# Mutating a nanobody against a SWIM-type domain-containing protein

The starting design was a 124-residue nanobody that set its CDR2 and CDR3 loops against the helices and a neighbouring strand of a SWIM-type domain-containing protein from Acidobacteriota. All structures and binding changes described here were computed predictions, not measurements.

Target sequence: MIELKSAEQLSKAIARARAGSLFVRFVQFRQFKVENRQNGATYDVNFFVRAGRRFGHCTCKGGERGLACKHIVAAAAVQTGIAAMRRAH

Starting nanobody: QVQLQESGGGLVQAGDSLRLSCAASGRTSSINTMGWFRQAPGKEREFVAGILVGVDYTHYADFVKGRFTISRDNVKNTVYLQMNSLKPEDTAVYYCAAIEGYYFGGDSKYYDYWGQGTQVTVSS

Predicted complex (target, then binder):
């Protein structure tokens, strides 16, 4: 798992996700499937909060090694938007 | 099973504004990405703008440069393209397109559903 710390990291991550072939599918709040439509690979991404700090995990090789992979990045962009809509009250 | 219907095209003068609409109908609950593309005669279809449904995320092709704004009315299942400061080079057929799933790119091959298009003509 990896801690999600900065808006600058997220901005660079969104730009990278725009260049790729990744599709994000919503499963439930903080839970996503990410598909690479170039090769058909599918990964599970989940987010959680511990002691006020935000974390993400992905089942890909990089995610299993604790890296902030492109799959976490793409799903985080979607999760951030969904969380913002829920905070509307 | 998703139908897209564009409207709002027409003939305008350079510098004018125009607002396109795209109404989605059918099994729309799985549509998470909508976008606009355009195609001028003899040219390839190109991405204009995209919006992710249910999240506050939009993105634009570089040529837009703040002149166009994509938006969505969640109640009506309608996506809009507000086009300001129109130029003759904006003349094209504008297409609405949609995807099941969230997609951040502008590659037309990944868009599943397409409308029939609406003509925008900008005279000098």
């Amino acid at each position: 798992m990896i801690e999600l710390k900065s808006a600058e990291q997220l901005s660079k991550a969104i730009a990278r996700a725009r260049a790729g072939s990744l599709f994000v599918r919503f499963v439930q709040f903080r839970q996503f499937k990410v598909e690479n439509r170039q090769n058909g690979a599918t990964y599970d991404v989940n987010f959680f909060v511990r002691a006020g700090r935000r974390f993400g995990h992905c089942t890909c090789k990089g995610g299993e090694r604790g890296l902030a992979c492109k799959h976490i990045v793409a799903a985080a962009a979607v999760q951030t938007g969904i969380a913002a809509m829920r905070r509307a009250h | 099973q998703v139908q897209l219907q564009e409207s709002g095209g027409g003939l305008v003068q350079a510098g004018d504004s125009l607002r396109l609409s795209c109404a989605a109908s059918g099994r729309t609950s799985s549509i998470n990405t909508m976008g606009w593309f355009r195609q001028a005669p003899g040219k390839e279809r190109e991405f204009v703008a995209g919006i992710l449904v249910g999240v506050d995320y939009t993105h634009y092709a570089d040529f837009v440069k703040g002149r166009f704004t994509i938006s969505r009315d969640n109640v009506k299942n309608t996506v809009y393209l507000q086009m300001n400061s129109l130029k003759p080079e904006d003349t094209a057929v504008y297409y609405c397109a949609a995807i099941e799933g969230y997609y951040f790119g502008g590659d037309s091959k990944y868009y599943d559903y397409w409308g029939q298009g609406t003509q925008v003509t900008v005279s000098s």

Residues are numbered sequentially along each chain, not by an antibody scheme. In CDR3, Tyr102 made a backbone hydrogen bond with target Val24 and lay against Val24 and Val78, while Phe104 sat among target Ala17, Arg18, Ala77 and Val78. Binder Ile99, Tyr103 and Tyr110 gathered around target Phe23, and binder Asp112 formed a salt bridge with target Arg37. In CDR2, Val55 met target Gly81 and Ile82, Tyr57 met target Ile14, and His59 met target Arg18.

Each trial mutated the incumbent, the best design up to that point.

## Trial 1

With Val55 to Tyr, Tyr57 to Trp and Tyr110 to His, the nanobody was predicted to bind less strongly. Tyr55 gained a hydrogen bond to the backbone of target Ala77 but lost target Ile82, and Trp57 left target Ile14 to graze Arg18. His110 hydrogen-bonded to target Ser21 and Arg37, where the tyrosine had packed against them. The new polar contacts may not have repaid the lost packing, and the starting design remained the incumbent.

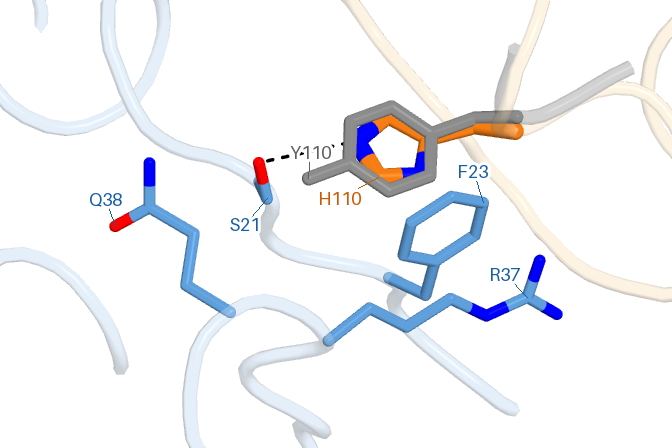
Tyr110 to His, with the old side chain gray, the new one orange, and target Ser21, Phe23, Arg37 and Gln38 blue. The close-ups each come from a single predicted structure, whose polar contacts are dashed; some don't hold up in repeat predictions, and the text doesn't count them.

## Trial 2

Tyr102 to Arg, Phe104 to Tyr and Tyr110 to Met made predicted binding far worse. The variant could not be placed reliably, so its contacts were unknown. The original rings at 102 and 104 had both covered target Val78, and more polar replacements may have suited that nonpolar surface poorly.

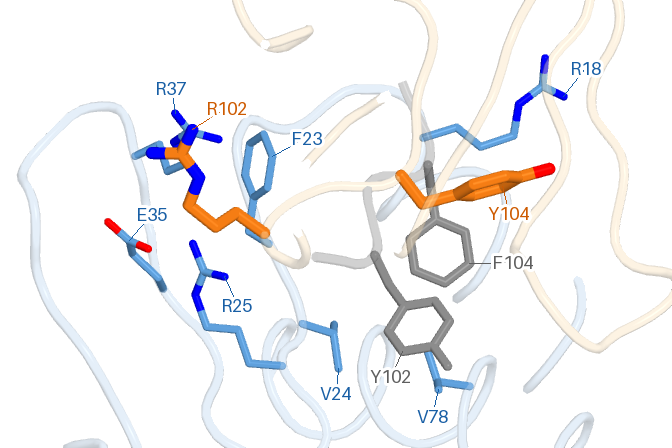
Tyr102 to Arg and Phe104 to Tyr, overlaid on the incumbent's pose near target Arg18, Val24 and Val78.

## Trial 3

After Phe104 to Asp, the modelled interface was far less stable, and no dependable arrangement emerged. The phenylalanine had occupied a largely nonpolar patch that included target Ala17, Ala77 and Val78. Aspartate would leave much of that space empty, and burying its charge would probably be costly despite the nearby target Arg18.

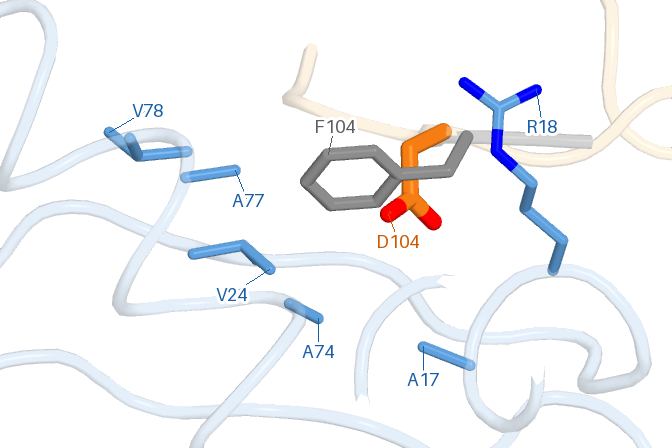
Phe104 to Asp among target Ala17, Arg18, Ala77 and Val78.

## Trial 4

Incorporating Tyr57 to Phe, Glu100 to Ser and Phe104 to Asp greatly reduced predicted affinity and left the binder's position uncertain. Tyr57 had touched target Ile14, and Glu100 had shared a backbone hydrogen bond with target Arg25. Because Asp104 alone had caused a large loss, the trial revealed little about these other positions.

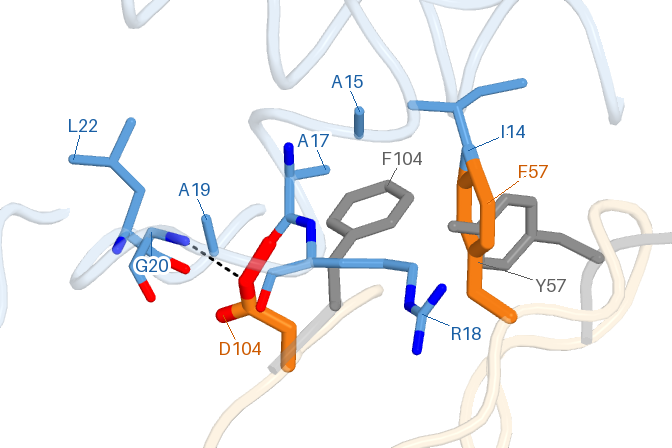
Phe104 to Asp and Tyr57 to Phe, with target Ile14, Ala17 and Arg18.

## Trial 5

Given Asp56 to Phe, predicted binding stayed about level. The aspartate had only brushed target Gly81, and the phenylalanine found no lasting partner. A hydrophobic ring generally helps only when it has a surface to bury against. The mutation was not kept.

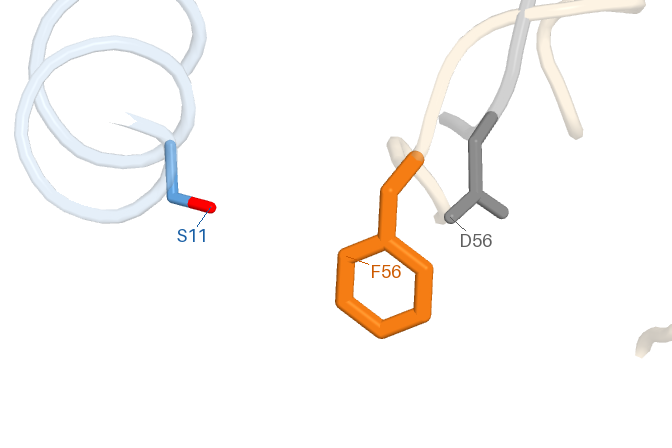
Asp56 to Phe, shown with target Ser11.

## Trial 6

Taken on its own, Ile99 to Ala appeared to favor binding in the prediction. Both side chains rested against target Phe23, so the contacts did not explain the gain. The smaller residue may have eased crowding around that ring. The Ala99 variant became the incumbent.

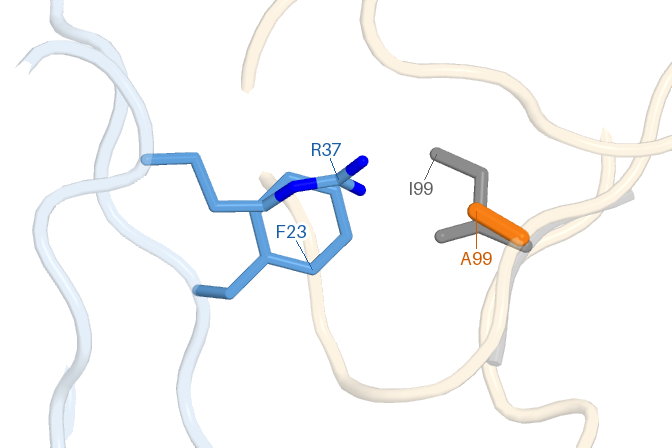
Ile99 to Ala beside target Phe23 and Arg37.

## Trial 7

With Tyr103 to Glu, the nanobody was expected to bind less strongly. Glutamate still reached target Phe23, but other contacts gave way: Phe104 gained target Val24 while losing target Ala77, Tyr110 lost target Ser21, and Asp112 lost its salt bridge to target Arg37. The aromatic ring at 103 may therefore have helped to position the rest of CDR3.

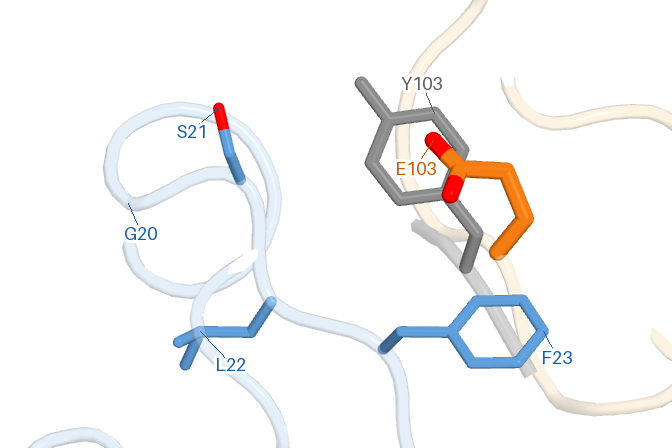
Tyr103 to Glu beside target Ser21, Leu22 and Phe23.

## Trial 8

Val55 to Tyr, Tyr57 to Val and Phe104 to Trp made computed binding far worse, with no trustworthy structure for the complex. In the incumbent, Val55 lay on target Gly81 and Ile82, and Phe104 fitted among target Arg18, Ala74, Ala77 and Val78. Larger side chains might have crowded these helices, although no single mutation could be blamed.

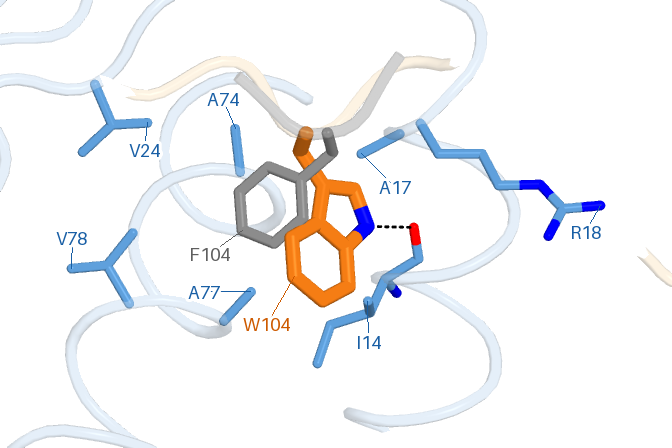
Phe104 to Trp among target Arg18, Ala74, Ala77 and Val78.

## Trial 9

After Gly54 to Glu, Val55 to Ile and Tyr103 to Arg, the predicted interface was far less stable and its geometry unresolved. Gly54 and Val55 had faced the target helix bearing Gly81, Ile82 and Met85. Replacing the ring beside target Phe23 with a charged residue echoed trial 7, but the CDR2 mutations could also have contributed.

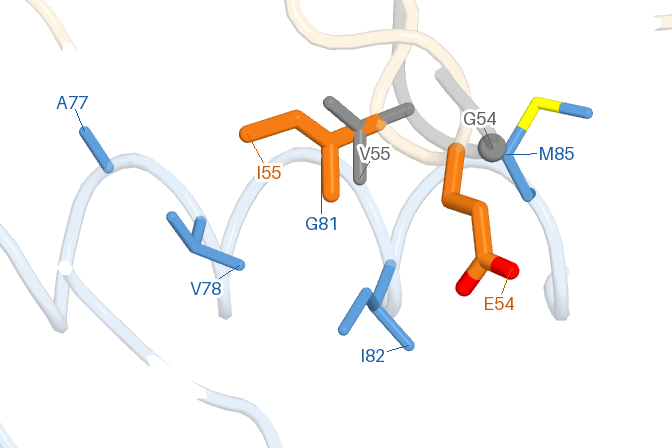
Val55 to Ile and Gly54 to Glu, overlaid on the incumbent's pose near target Gly81, Ile82 and Met85.

## Trial 10

Incorporating Gly105 to Glu sharply reduced predicted affinity, and the variant had no reliable placement. Gly105 had made only glancing contact with target Arg18, so lost packing was an unlikely cause. Glycine permits tight turns and close approach, either of which may have mattered more than a possible attraction to the arginine.

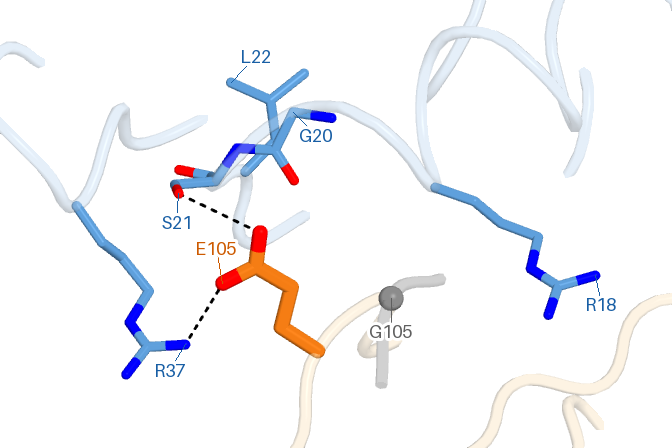
Gly105 to Glu, with target Arg18, Gly20 and Ser21.

## Trial 11

Given Phe104 to Asp, Tyr110 to Thr and Asp112 to Tyr, predicted binding dropped steeply, and the new contacts could not be assigned. Asp104 was probably sufficient to explain the loss. The other mutations also removed a ring that had covered target Ser21, Phe23 and Arg37, and the charge that had paired with that arginine.

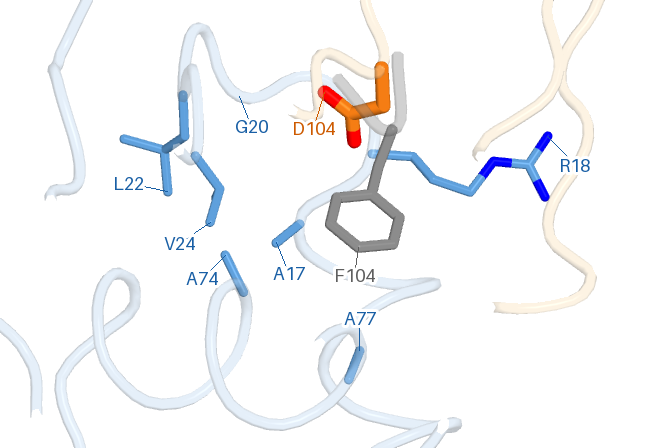
Phe104 to Asp, with target Arg18, Val24, Ala74 and Ala77.

## Trial 12

Taken together, Tyr102 to His, Tyr103 to Gly and Gly105 to Tyr strongly disfavored modelled binding and gave no clear binding mode. The original tyrosines had lain along the target strand at Val24 and Phe23. Shrinking them probably weakened that packing, while position 105 lost the glycine whose replacement had been costly in trial 10.

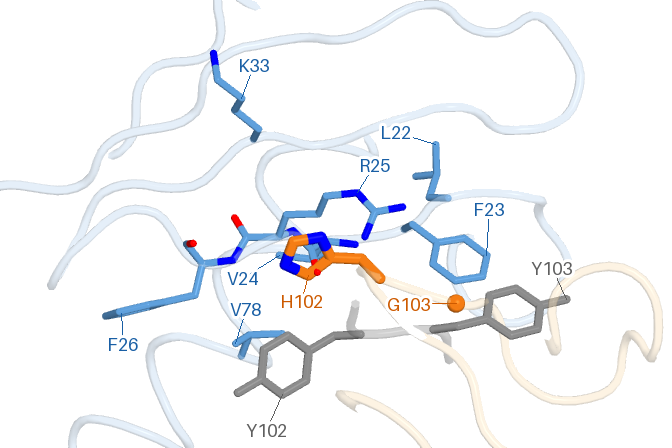
Tyr102 to His and Tyr103 to Gly, overlaid on the incumbent's pose near target Phe23, Val24 and Val78.

## Trial 13

With Val55 to Pro, Tyr110 to His and Asp112 to Gln, the nanobody was predicted to bind less strongly. Pro55 kept target Gly81 but lost Ile82, and His110 packed only against target Arg37. The neutral Gln112 could not preserve the salt bridge to that arginine and merely skimmed target Phe23. Each position gave up something, so the cost may have been shared.

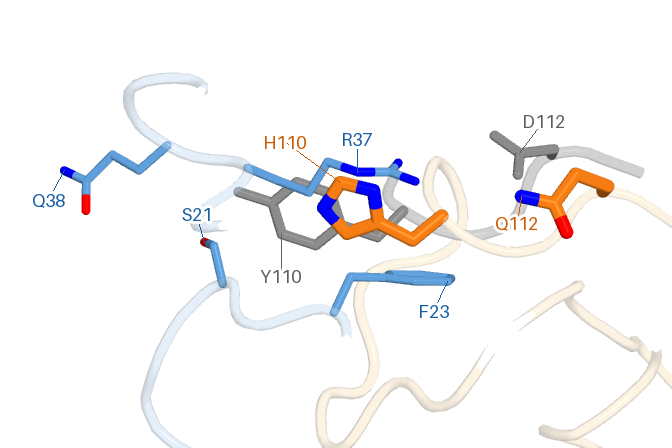
Tyr110 to His and Asp112 to Gln beside target Ser21, Phe23 and Arg37.

## Trial 14

Ala99 to Thr, Tyr102 to Asp and Asp112 to Glu made predicted binding far worse and left the complex poorly defined. A plausible cause was the charge introduced where Tyr102 had covered target Val24 and Val78. A branched residue beside target Phe23, or a longer partner for target Arg37, might also have fitted poorly.

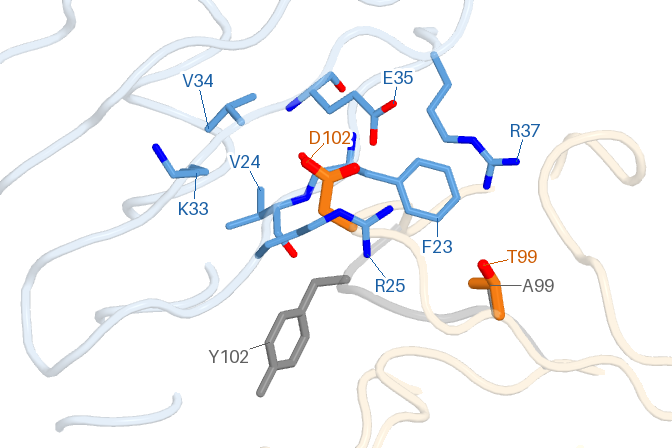
Tyr102 to Asp and Ala99 to Thr, overlaid on the incumbent's pose near target Phe23, Val24 and Arg37.

## Trial 15

After Gly54 to Asp, Phe104 to Leu and Tyr110 to Asp, the modelled interface was far more stable. Leu104 packed against target Ile14 instead of the phenylalanine's former partners, preserving a hydrophobic contact. Asp110 added a hydrogen bond to target Ser21, a natural partner for a carboxylate, while keeping contact with target Phe23 and the backbone hydrogen bond with target Arg37. Asp54, like the glycine, scarcely reached target Met85.

Elsewhere, binder Asp56 formed a backbone-to-backbone hydrogen bond with target Gly81 and settled against Gly81 and Ala84, while binder Ala99 left target Phe23. This suggested a reseating of the loops that could not be credited to any one mutation. The variant became the incumbent, carrying all three mutations along with Ala99.

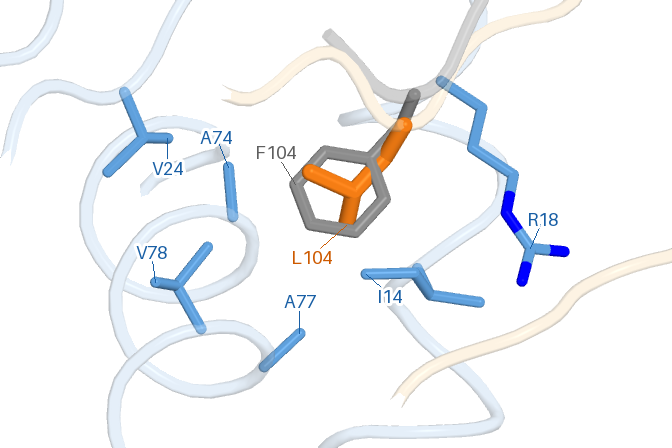
Phe104 to Leu among target Ile14, Arg18, Ala77 and Val78.

## Trial 16

Incorporating Asp54 to Trp greatly reduced predicted affinity, and no credible placement remained. The aspartate's faint contact with target Met85 did not account for so large an effect. The bulky indole may have prevented CDR2 from approaching the helix.

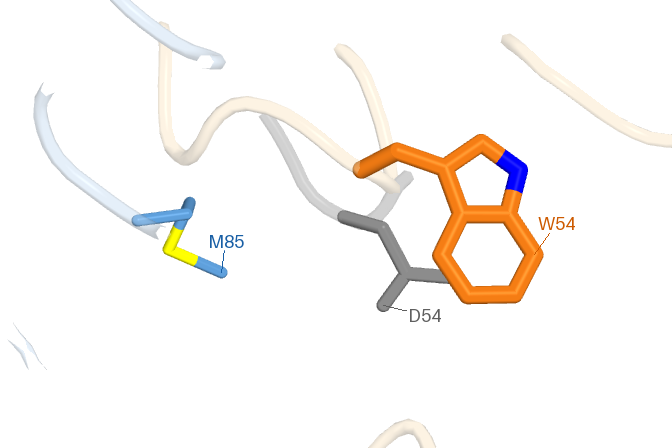
Asp54 to Trp, overlaid on the incumbent's pose near target Met85.

## Trial 17

Given Asp56 to Trp, Glu100 to Leu and Leu104 to Trp, predicted binding dropped steeply. Trp104 spread across target Ile14, Arg18, Val24, Ala74, Ala77 and Val78, while Tyr57 gained target Ile14 and His59 hydrogen-bonded to target Arg18. Leu100 retained a backbone hydrogen bond with target Arg37.

However, Trp56 kept only target Met85, losing the backbone bond to Gly81 and the packing on Gly81 and Ala84, and Asp110 no longer packed against target Ser21. These losses may have outweighed the broader contact at 104. The incumbent was retained.

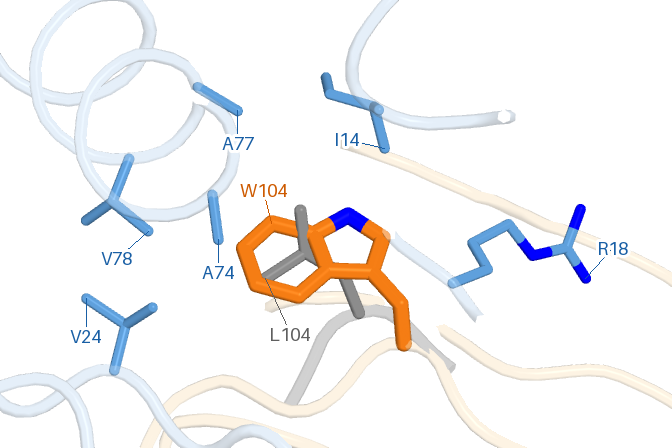
Leu104 to Trp among target Ile14, Arg18, Val24 and Val78.

## The final design and what the target favored

The best design came from trial 15. It carried Gly54 to Asp, Ile99 to Ala, Phe104 to Leu and Tyr110 to Asp, and was predicted to bind far better than the start, through a confidently modelled interface.

Final nanobody: QVQLQESGGGLVQAGDSLRLSCAASGRTSSINTMGWFRQAPGKEREFVAGILVDVDYTHYADFVKGRFTISRDNVKNTVYLQMNSLKPEDTAVYYCAAAEGYYLGGDSKDYDYWGQGTQVTVSS

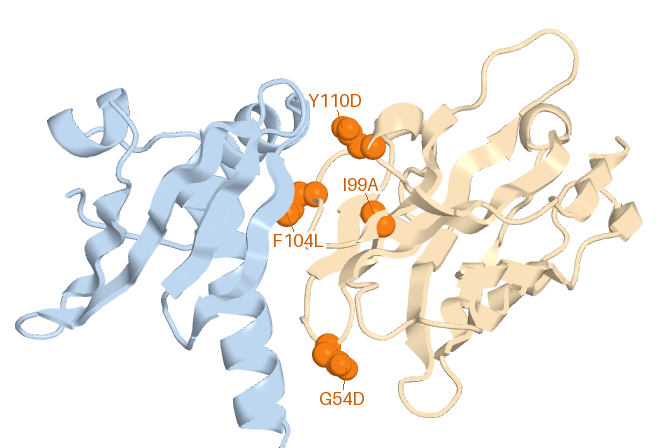
The final complex, with the target pale blue, the binder pale orange, and side chains that differ from the start as orange spheres.

The predictions favored a hydrophobic centre in CDR3. In the best design, Tyr102 paired its backbone with target Val24 and covered Val78, Tyr103 lay on target Phe23, and a medium-sized nonpolar residue, Leu104, met target Ile14. Small residues were preferred on either side, with alanine at 99 and glycine at 105.

Polar contacts bordered this centre. Binder Lys109 and Asp110 hydrogen-bonded to target Ser21, and Asp112 supplied the negative charge for target Arg37. In CDR2, Val55 and Asp56 lay close to the target helix around Gly81, while Tyr57 and His59 engaged target Arg18.

Single mutations showed that the predictions disfavored acidic residues at 103, 104 and 105, and tryptophan at 54. Combined mutations suggested, less firmly, avoiding charge at 102, tryptophan at 56 or 104, and loss of the salt bridge at 112. Overall, the predictions favored keeping the central tyrosines and surrounding them with compact side chains.